# Minibinder design against bacterial pyridoxal phosphate homeostasis protein

Target sequence: MVGYRERVQSVQNEVVEACHRVGRDPREVHLIGVSKTVGPEALPDLATAGIVDLGENRWQHARDMLSTLAAANFTWHFIGHLQANKVKDVIGRFSWIHSVDSVALATEMSRRCIQQDKWVQLLLQVNIAGETQKFGLSPEKLIEVAQRVHELPGVTLRGLMTIAPKSSDVNEVRPVFRELADWLRRLQQSLGDPQLTELSMGMSDDFPVAVEEGATMIRIGRRLMAGTESNESR

Starting binder: SVGLAIYNAVAAEFAQFPPEDQERMLRSDRFQDWLQRKFRRLRRRLARGPLSEEEIRRITRRLIRDLREFYREWRRRNGRHHHRRR

Predicted starting complex, target first:
């Protein structure tokens, strides 16, 4: 049975290959392990395997993970939809929020961060494909929202995130990733901010293409966690 | 890795506290916030370059000392035997 270290190495090898195909430095790409299907018992093994970034979709599951000593080994990313009533909990425990899709949400995060003496990094989630029942900003609103979010205290806008549609042909999602990267370049220019550099895109089925298109964070669940899920996931 | 080795030393110290205190501390927002801040700082330092053996020992001793200080203060605020009300 293949352990976590081998799975991490397999993903990293594909990242290196994708980077070489386009002349990128592989060190630009950070692997975020998506931990929503495993319990706290997996954390020591994940740390031993060399994972340093974990992503969580829901506060309730994350709370259990974060009530362990082993949680200290990781930088925690909130990558699921963030409801306003969970903001106070999430900003206390997560360094990165990938799922910001409104000025109102970012403003509440700013207020809470100042109030609690916290600081978080934000990515704006963009609905590139235009799927009507998916979260994320429409691209035509992105510049306006980013301008307002960029000025908020207590938070730092660092880049963009998208979730590509499911597809049996990975080349069908390449334009989605390319468009997000294009929007990031336009935002950098519009805001004059050289620290606006992050592209969170690419998952188990499409991350090599996302890396080729400029991803700096990839969110890998199934490739790392399949066969190791907790009893709660069955 | 150096970060995991430092973590293991701190974990060994934490394991010396009474088991009921360990359980309560792990559920405590204050302890978890403190713990994450300490290790986030460590990870940032590790990202700047390798540590010498002397630096590793110094950082480890400081983290263990800080953990002991946190526990003494936490116990005063949360100790069952003293029924502290603030």
């Amino acid at each position: 049975m293949v352990g976590y270290r081998e799975r991490v190495q397999s993903v990293q090898n594909e990242v290196v290959e994708a980077c070489h195909r386009v002349g990128r430095d592989p060190r630009e790409v950070h692997l975020i392990g998506v931990s929503k299907t495993v319990g706290p018992e997996a954390l020591p093994d994940l740390a031993t395997a060399g994972i340093v970034d974990l992503g969580e979709n829901r506060w309730q599951h994350a709370r259990d993970m974060l009530s362990t000593l082993a949680a200290a080994n990781f930088t925690w990313h909130f990558i699921g939809h963030l409801q306003a009533n969970k903001v106070k909990d999430v900003i206390g425990r997560f360094s990165w929020i990938h799922s910001v899709d409104s000025v109102a949400l970012a403003t509440e995060m700013s207020r809470r961060c100042i109030q609690q003496d916290k600081w978080v990094q934000l990515l704006l989630q963009v609905n590139i494909a235009g799927e009507t029942q998916k979260f994320g900003l429409s691209p035509e609103k992105l510049i306006e929202v980013a301008q307002r979010v960029h000025e908020l205290p207590g938070v730092t806008l660092r880049g963009l995130m998208t979730i590509a549609p499911k597809s049996s042909d990975v080349n069908e999602v390449r334009p989605v990733f390319r468009e997000l990267a294009d929007w990031l370049r336009r935002l950098q220019q519009s805001l004059g901010d050289p620290q606006l550099t992050e592209l969170s895109m690419g998952m188990s089925d499409d991350f090599p293409v996302a890396v080729e298109e400029g991803a700096t964070m990839i969110r890998i669940g199934r490739r790392l966690m399949a066969g190791t899920e907790s009893n709660e996931s069955r | 890795s150096v970060g995991l080795a430092i973590y293991n030393a701190v974990a060994a110290e934490f394991a010396q506290f009474p088991p009921e205190d360990q359980e309560r501390m792990l559920r405590s927002d204050r302890f978890q916030d403190w713990l994450q801040r300490k290790f986030r700082r460590l990870r940032r330092r590790l990202a700047r370059g390798p540590l010498s053996e002397e630096e590793i020992r110094r950082i480890t001793r400081r983290l263990i000392r800080d953990l002991r200080e946190f526990y003494r203060e936490w116990r005063r605020r949360n100790g069952r035997h003293h029924h502290r009300r603030r």

All structures and outcomes here are computed predictions, and none has been tested by experiment.

## Step 1: F39→L and R43→I

Both mutations lie in binder helix 3. F39 rests against target A72, while R43 hydrogen-bonds to target T75 and the backbone of A72 and F74, and also leans on F74.

The modelled interaction gets much weaker than in the parent, the best design so far, which stays in place. The variant has no reliable predicted placement. Isoleucine cannot donate side-chain hydrogen bonds and leucine offers less surface than phenylalanine, so either could be responsible.

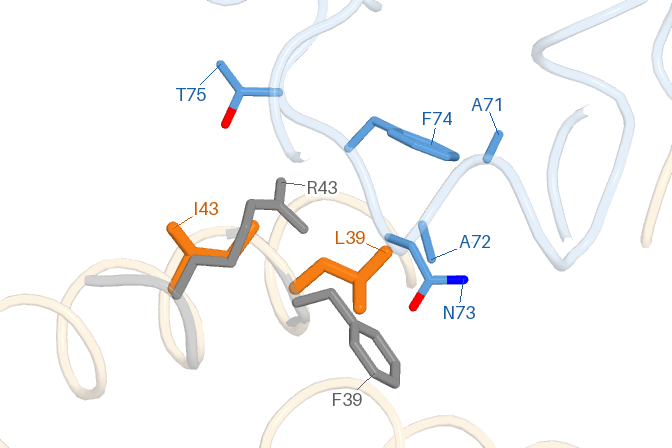
F39→L and R43→I overlaid on the parent's pose near target A72, F74 and T75, with old side chains gray, new ones orange and target residues blue. In every panel, a dashed line is a polar contact in that particular model; a bond that most other predictions lack is treated as absent in the text.

## Step 2: L4→E and D33→S

Binder L4, in helix 1, touches target A47 and T48. D33, in helix 3, forms a salt bridge with target K118.

This pair underperforms in silico by a wide margin and is dropped. E4 hydrogen-bonds to T48 but leaves A47, S33 holds K118 by a hydrogen bond alone, and binder R43 loses its bond to the target's F74 backbone. A carboxylate may suit the small A47 patch poorly, though the mutations cannot be separated.

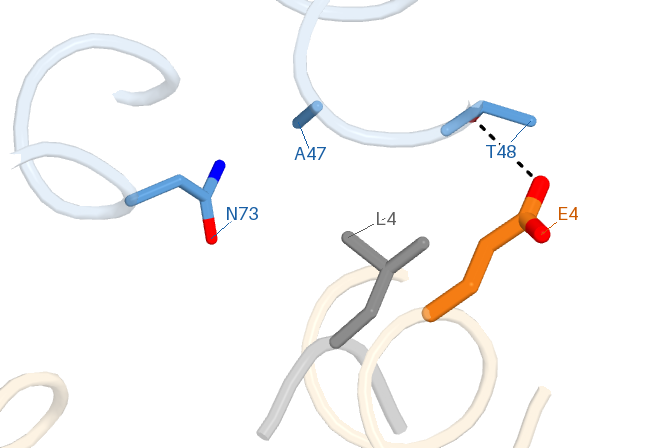
L4→E beside target A47, T48 and N73.

## Step 3: L35→I and R40→L

In binder helix 3, L35 contacts target L69 and A72, and R40 hydrogen-bonds to target S95.

The modelled interaction weakens, so the parent stands. I35 keeps A72 but misses L69, and L40 finds no lasting partner. Isoleucine's branching near the backbone may shorten its reach, and leucine cannot replace the bond to serine. Either loss could matter.

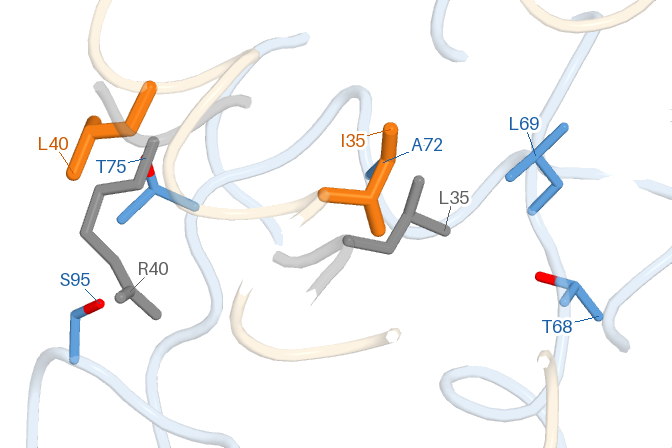
L35→I and R40→L with target L69, A72 and S95.

## Step 4: F14→M and R43→I

F14, in binder helix 1, lies against target L69. R43 supplies the hydrogen bonds to target A72, F74 and T75.

In silico, the variant falls far short of the parent and is set aside. No dependable complex emerges. Sharing R43→I with step 1 puts suspicion on the missing arginine, but flexible methionine may also cover L69 less well than a ring.

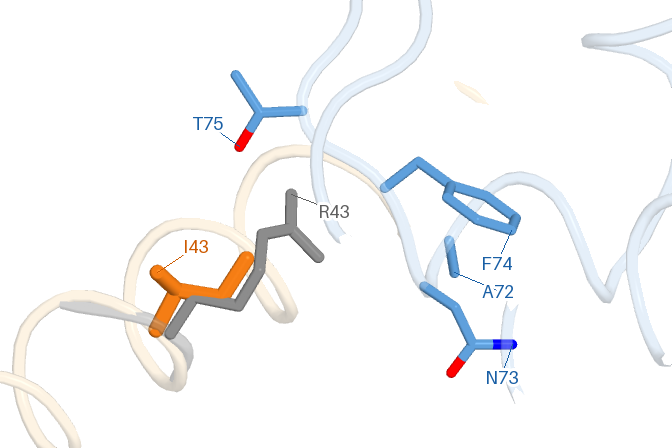
R43→I overlaid on the parent's pose beside target A72 to T75.

## Step 5: L26→M and F39→L

Binder L26, in helix 2, touches target T68 and L69, and F39 covers target A72.

The modelled interaction becomes far weaker, and neither mutation is kept. The binder's position on the target is now uncertain. Both replacements are hydrophobic, which suggests that shape matters here too. F39→L also appears in step 1, but is never tested alone.

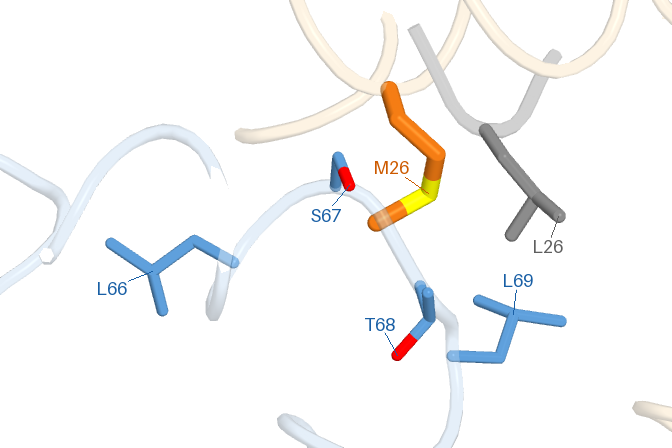
L26→M next to target L66 to L69.

## Step 6: R43→K

This mutation keeps the positive charge of binder R43, which bonds to target T75 and the A72 and F74 backbone.

Lysine underperforms in silico, and arginine stays. K43 retains the backbone bonds and touches N73 and F74, but lets go of T75. Elsewhere, binder Q36 gains a bond to the target's R93 backbone, and binder R37 no longer sits near the like charge of target K118. Arginine's broader hydrogen-bond-donating head probably fits this stretch better.

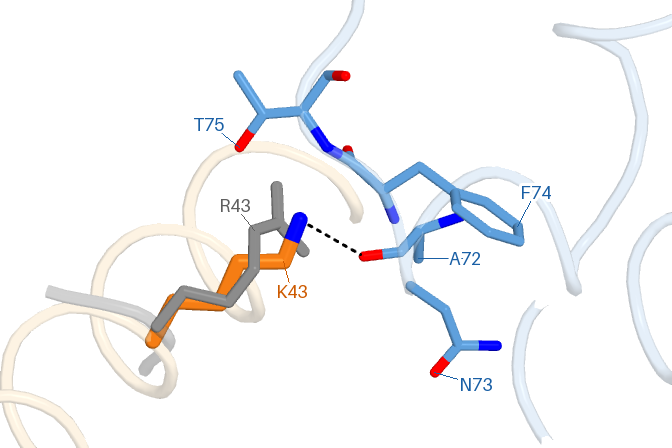
R43→K against target A72 to T75.

## Step 7: D33→I and E69→N

Binder D33 pairs with target K118. Binder E69, in helix 4, has no persistent contact with the target.

The modelled interaction gets stronger, and this variant becomes the parent. I33 lies against target G92 and K118, while N69 still has no partner. Binder Y7 gains target A72, binder L26 and Q32 make new contacts with target S67, and binder L4 leaves target A47. The salt bridge is evidently dispensable. Nonpolar contact with the G92 loop is a plausible source of the gain, though an indirect effect of N69 cannot be excluded.

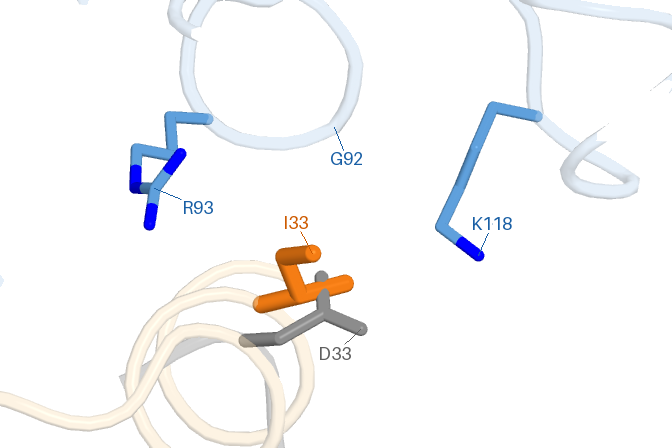
D33→I near target G92, R93 and K118.

## Step 8: F39→P

Proline replaces binder F39, the helix 3 ring that sits over target A72.

The variant underperforms heavily in silico and is discarded. The prediction settles on no credible binding arrangement. Proline removes the ring and a backbone hydrogen-bond donor, so it probably both uncovers A72 and distorts the helix that carries much of the interface.

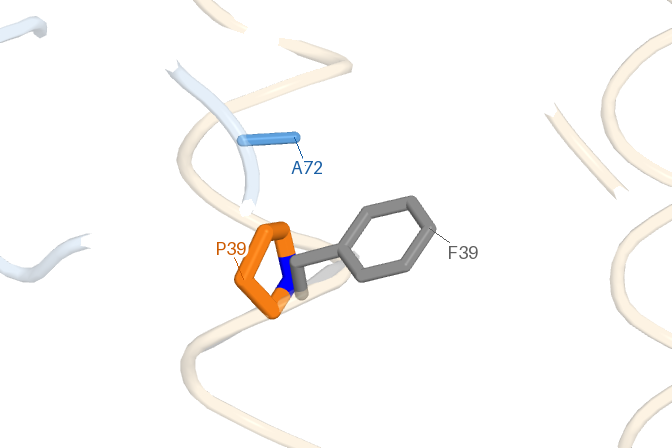
F39→P overlaid on the parent's pose at target A72.

## Step 9: Y7→F

Y7, in binder helix 1, contacts target L69, A70, A72 and N73, and hydrogen-bonds to the A70 backbone. The mutation removes only its hydroxyl.

The result is a weaker modelled interaction, so tyrosine remains. F7 loses the A70 bond and the A72 contact. Binder L26 and Q32 lose their links to target S67, and Q32 swaps its bond to target R93 for one to the L66 backbone, while binder L4 regains target A47. The hydroxyl likely helps fix the binder's alignment.

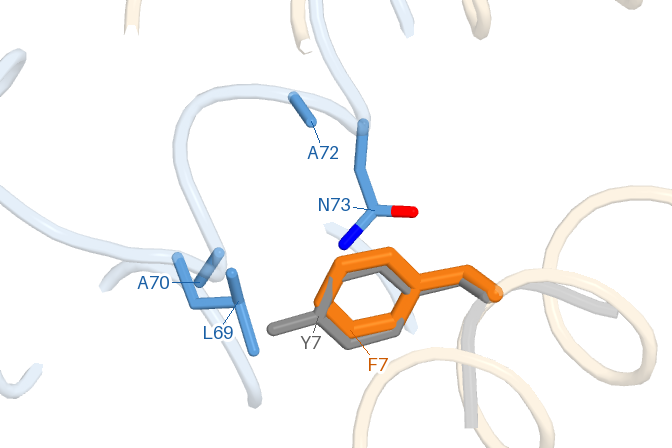
Y7→F among target L69, A70, A72 and N73.

## Step 10: R27→K and D29→E

Binder R27, in helix 2, makes no consistent target contact. D29, in helix 3, rests against target R93 and forms a salt bridge with it.

Together these outperform the parent in silico, and both are carried forward. E29 keeps R93 and adds a salt bridge to target K118, which binder I33 stops touching. K27 only grazes target S67. Glutamate's extra reach into this basic patch is the likelier explanation, although neither mutation is tested alone.

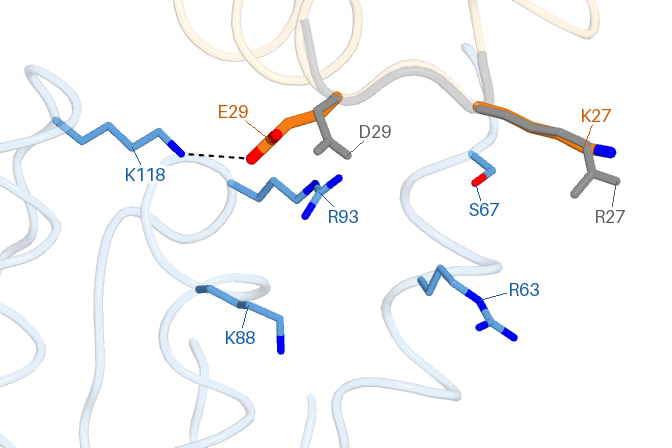
R27→K and D29→E with target S67, R93 and K118.

## Step 11: F14→V and L26→N

Binder F14 and L26 both meet target L69, and L26 also touches target S67 and T68.

A much weaker modelled interaction leaves the parent unchanged. The variant cannot be placed with confidence. Valine is smaller than phenylalanine and asparagine is polar, so together they probably strip away part of the hydrophobic cover around L69.

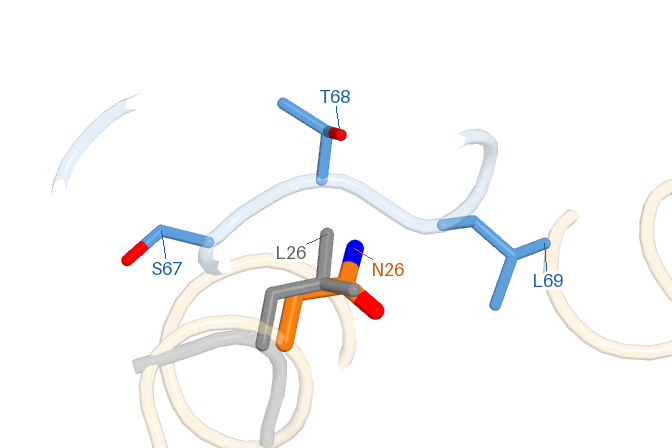
L26→N overlaid on the parent's pose by target S67, T68 and L69.

## Step 12: F14→E and F39→R

Charged residues replace two binder rings: F14, against target L69, and F39, against target A72.

This variant badly underperforms in silico and goes no further. It yields no trustworthy docked structure. Burying a charge against leucine or alanine costs hydration without offering a countercharge, which could apply at either position.

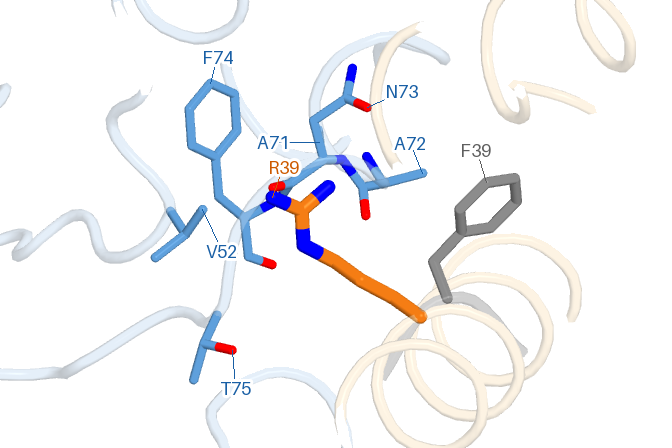
F39→R overlaid on the parent's pose near target A71 to T75.

## Step 13: E29→L and Q32→T

Binder E29 forms salt bridges with target R93 and K118. Q32, a turn along helix 3, touches target L66 and hydrogen-bonds to S67 and R93.

The modelled interaction weakens sharply, and the parent is retained. L29 lies instead against target W59, R63, L66 and S67, and T32 bonds only to the L66 backbone. Binder I33 and Q36 shift their contacts, binder L26 loses target S67, and binder R37 comes close to the like-charged target K118. The new nonpolar contacts apparently cannot repay the lost polar links to R93 and its neighbours.

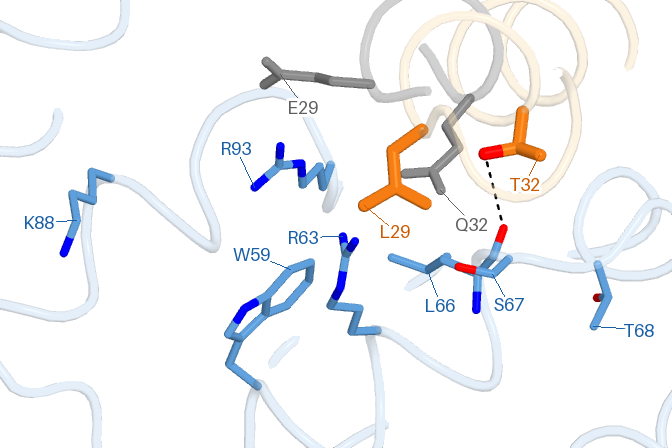
E29→L and Q32→T with target W59, R63, L66, S67 and R93.

## Step 14: Q36→L

Q36, in binder helix 3, hydrogen-bonds to the backbone of target A71.

Leucine outperforms glutamine in silico, giving a new parent. L36 gives up that bond and settles against target R93, while binder R43 loses its bond to target T75. Arginine has a nonpolar stem, and covering it may be worth more than the lost bonds. The result also suggests that T75 is not R43's essential partner.

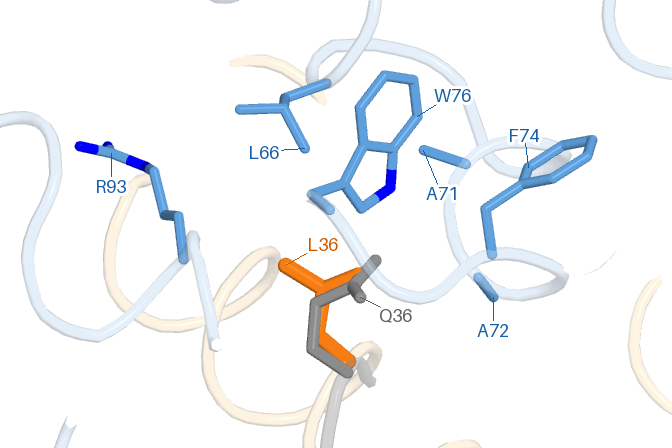
Q36→L near target L66, A71 and R93.

## Step 15: Y7→P

Binder Y7 spans target L69, A70, A72 and N73, with its hydrogen bond to the A70 backbone.

With proline, the modelled interaction is far weaker, and the mutation is rejected. P7 merely brushes N73. Losing the ring as well as the hydroxyl, perhaps with some distortion of helix 1, would explain a larger drop than phenylalanine causes.

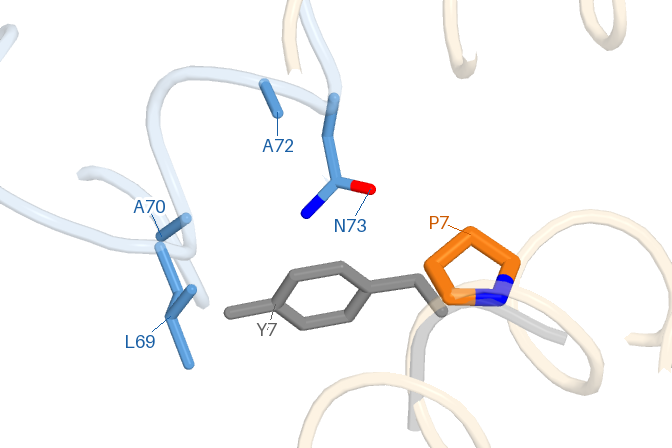
Y7→P beside target L69, A70, A72 and N73.

## Step 16: K27→Q and E29→R

Binder K27 makes only glancing contact with target S67. In this parent, E29 touches target R93 and keeps its salt bridge to that residue alone.

The pair greatly underperforms in silico and is not adopted. No convincing complex is predicted. Charge reversal is the likelier cause, since R29 would face the positive R93 and nearby K118, but Q27 may contribute.

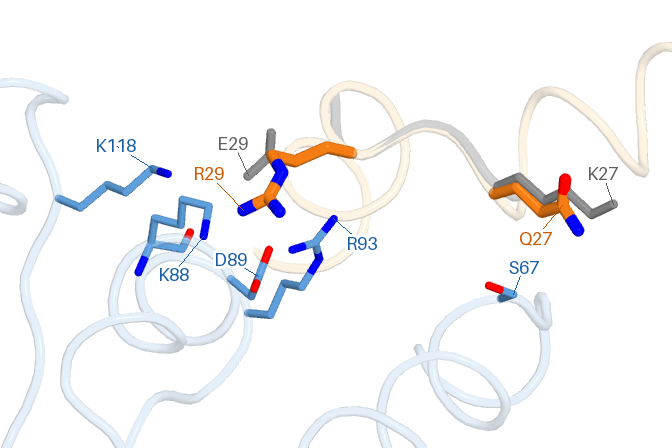
K27→Q and E29→R overlaid on the parent's pose near target S67, R93 and K118.

## Step 17: L4→F and L36→F

Two binder leucines become aromatic: L4, which touches target A47 and T48, and L36, which rests against target R93.

The modelled interaction ends up much weaker, so both leucines stay. The binder's placement becomes unreliable. A larger, rigid ring may crowd either site, and the result does not show which.

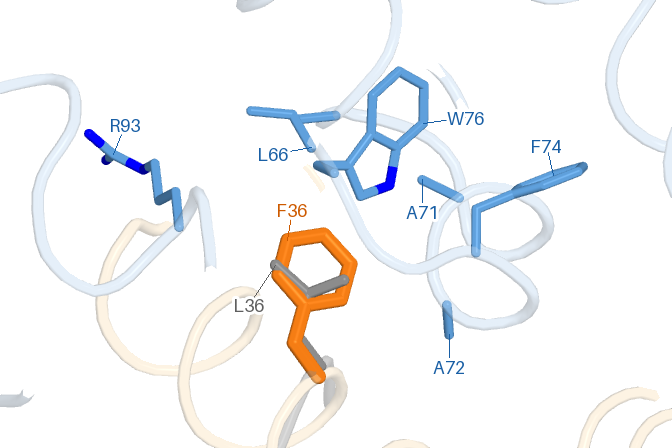
L36→F near target A71, A72, F74 and R93.

## Step 18: R43→A

Binder R43 now hydrogen-bonds to the backbone of target A72, N73 and F74, and lies against F74.

Alanine underperforms by a large margin in silico, leaving the parent in place. A43 holds no stable target contact, and binder L4 loses target T48. This single mutation supports R43 as an anchor, with lysine a partial substitute and alanine unable to supply the bonds.

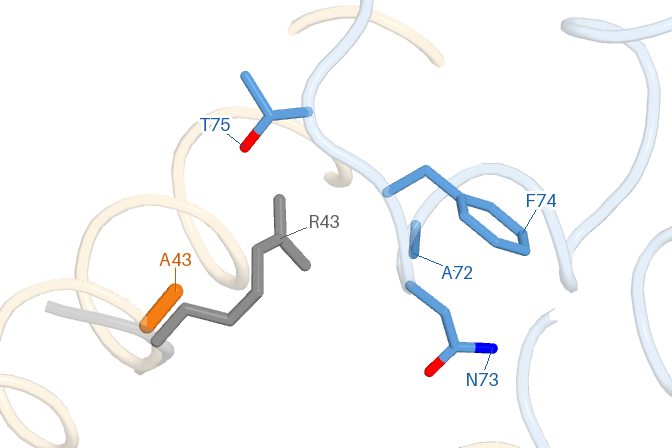
R43→A facing target A72 to T75.

## The resulting design

The best design is the parent from step 14: SVGLAIYNAVAAEFAQFPPEDQERMLKSERFQIWLLRKFRRLRRRLARGPLSEEEIRRITRRLIRDLRNFYREWRRRNGRHHHRRR

It carries R27→K, D29→E, D33→I, Q36→L and E69→N. Its interface is predicted with confidence, and it far outperforms the starting binder in silico.

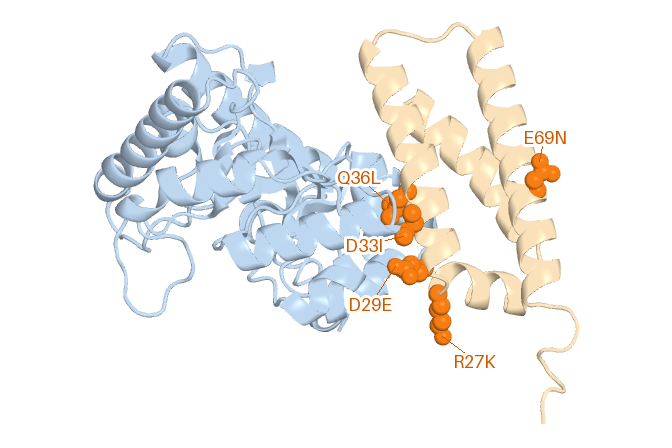
The final complex, with the target pale blue, the binder pale orange and side chains that differ from the start as orange spheres.

## What this target wants

The predictions favor hydrophobic cover over target L69 and A72, supplied by binder Y7, F14, L26, F31, L35 and F39, with L4 on target A47 and T48. Position 7 does best with tyrosine, offering both a ring and a hydroxyl. Evidence for the others is less direct, coming from paired mutations, a proline or, for F31, contacts alone.

Binder position 43 favors arginine to bond with the target backbone from A72 to F74. Around target G92 and R93, the predictions favor a mixture on the binder: an acid at 29, glutamine at 32, and aliphatic residues at 33 and 36, with R40 reaching target S95. Among the gains, only Q36→L is isolated.

The predictions argue against proline at binder positions 7 and 39, and against shortening R43. With less certainty, they also disfavor polar or charged residues over the hydrophobic patch, a positive charge facing target R93, and phenylalanine at binder positions 4 and 36 together.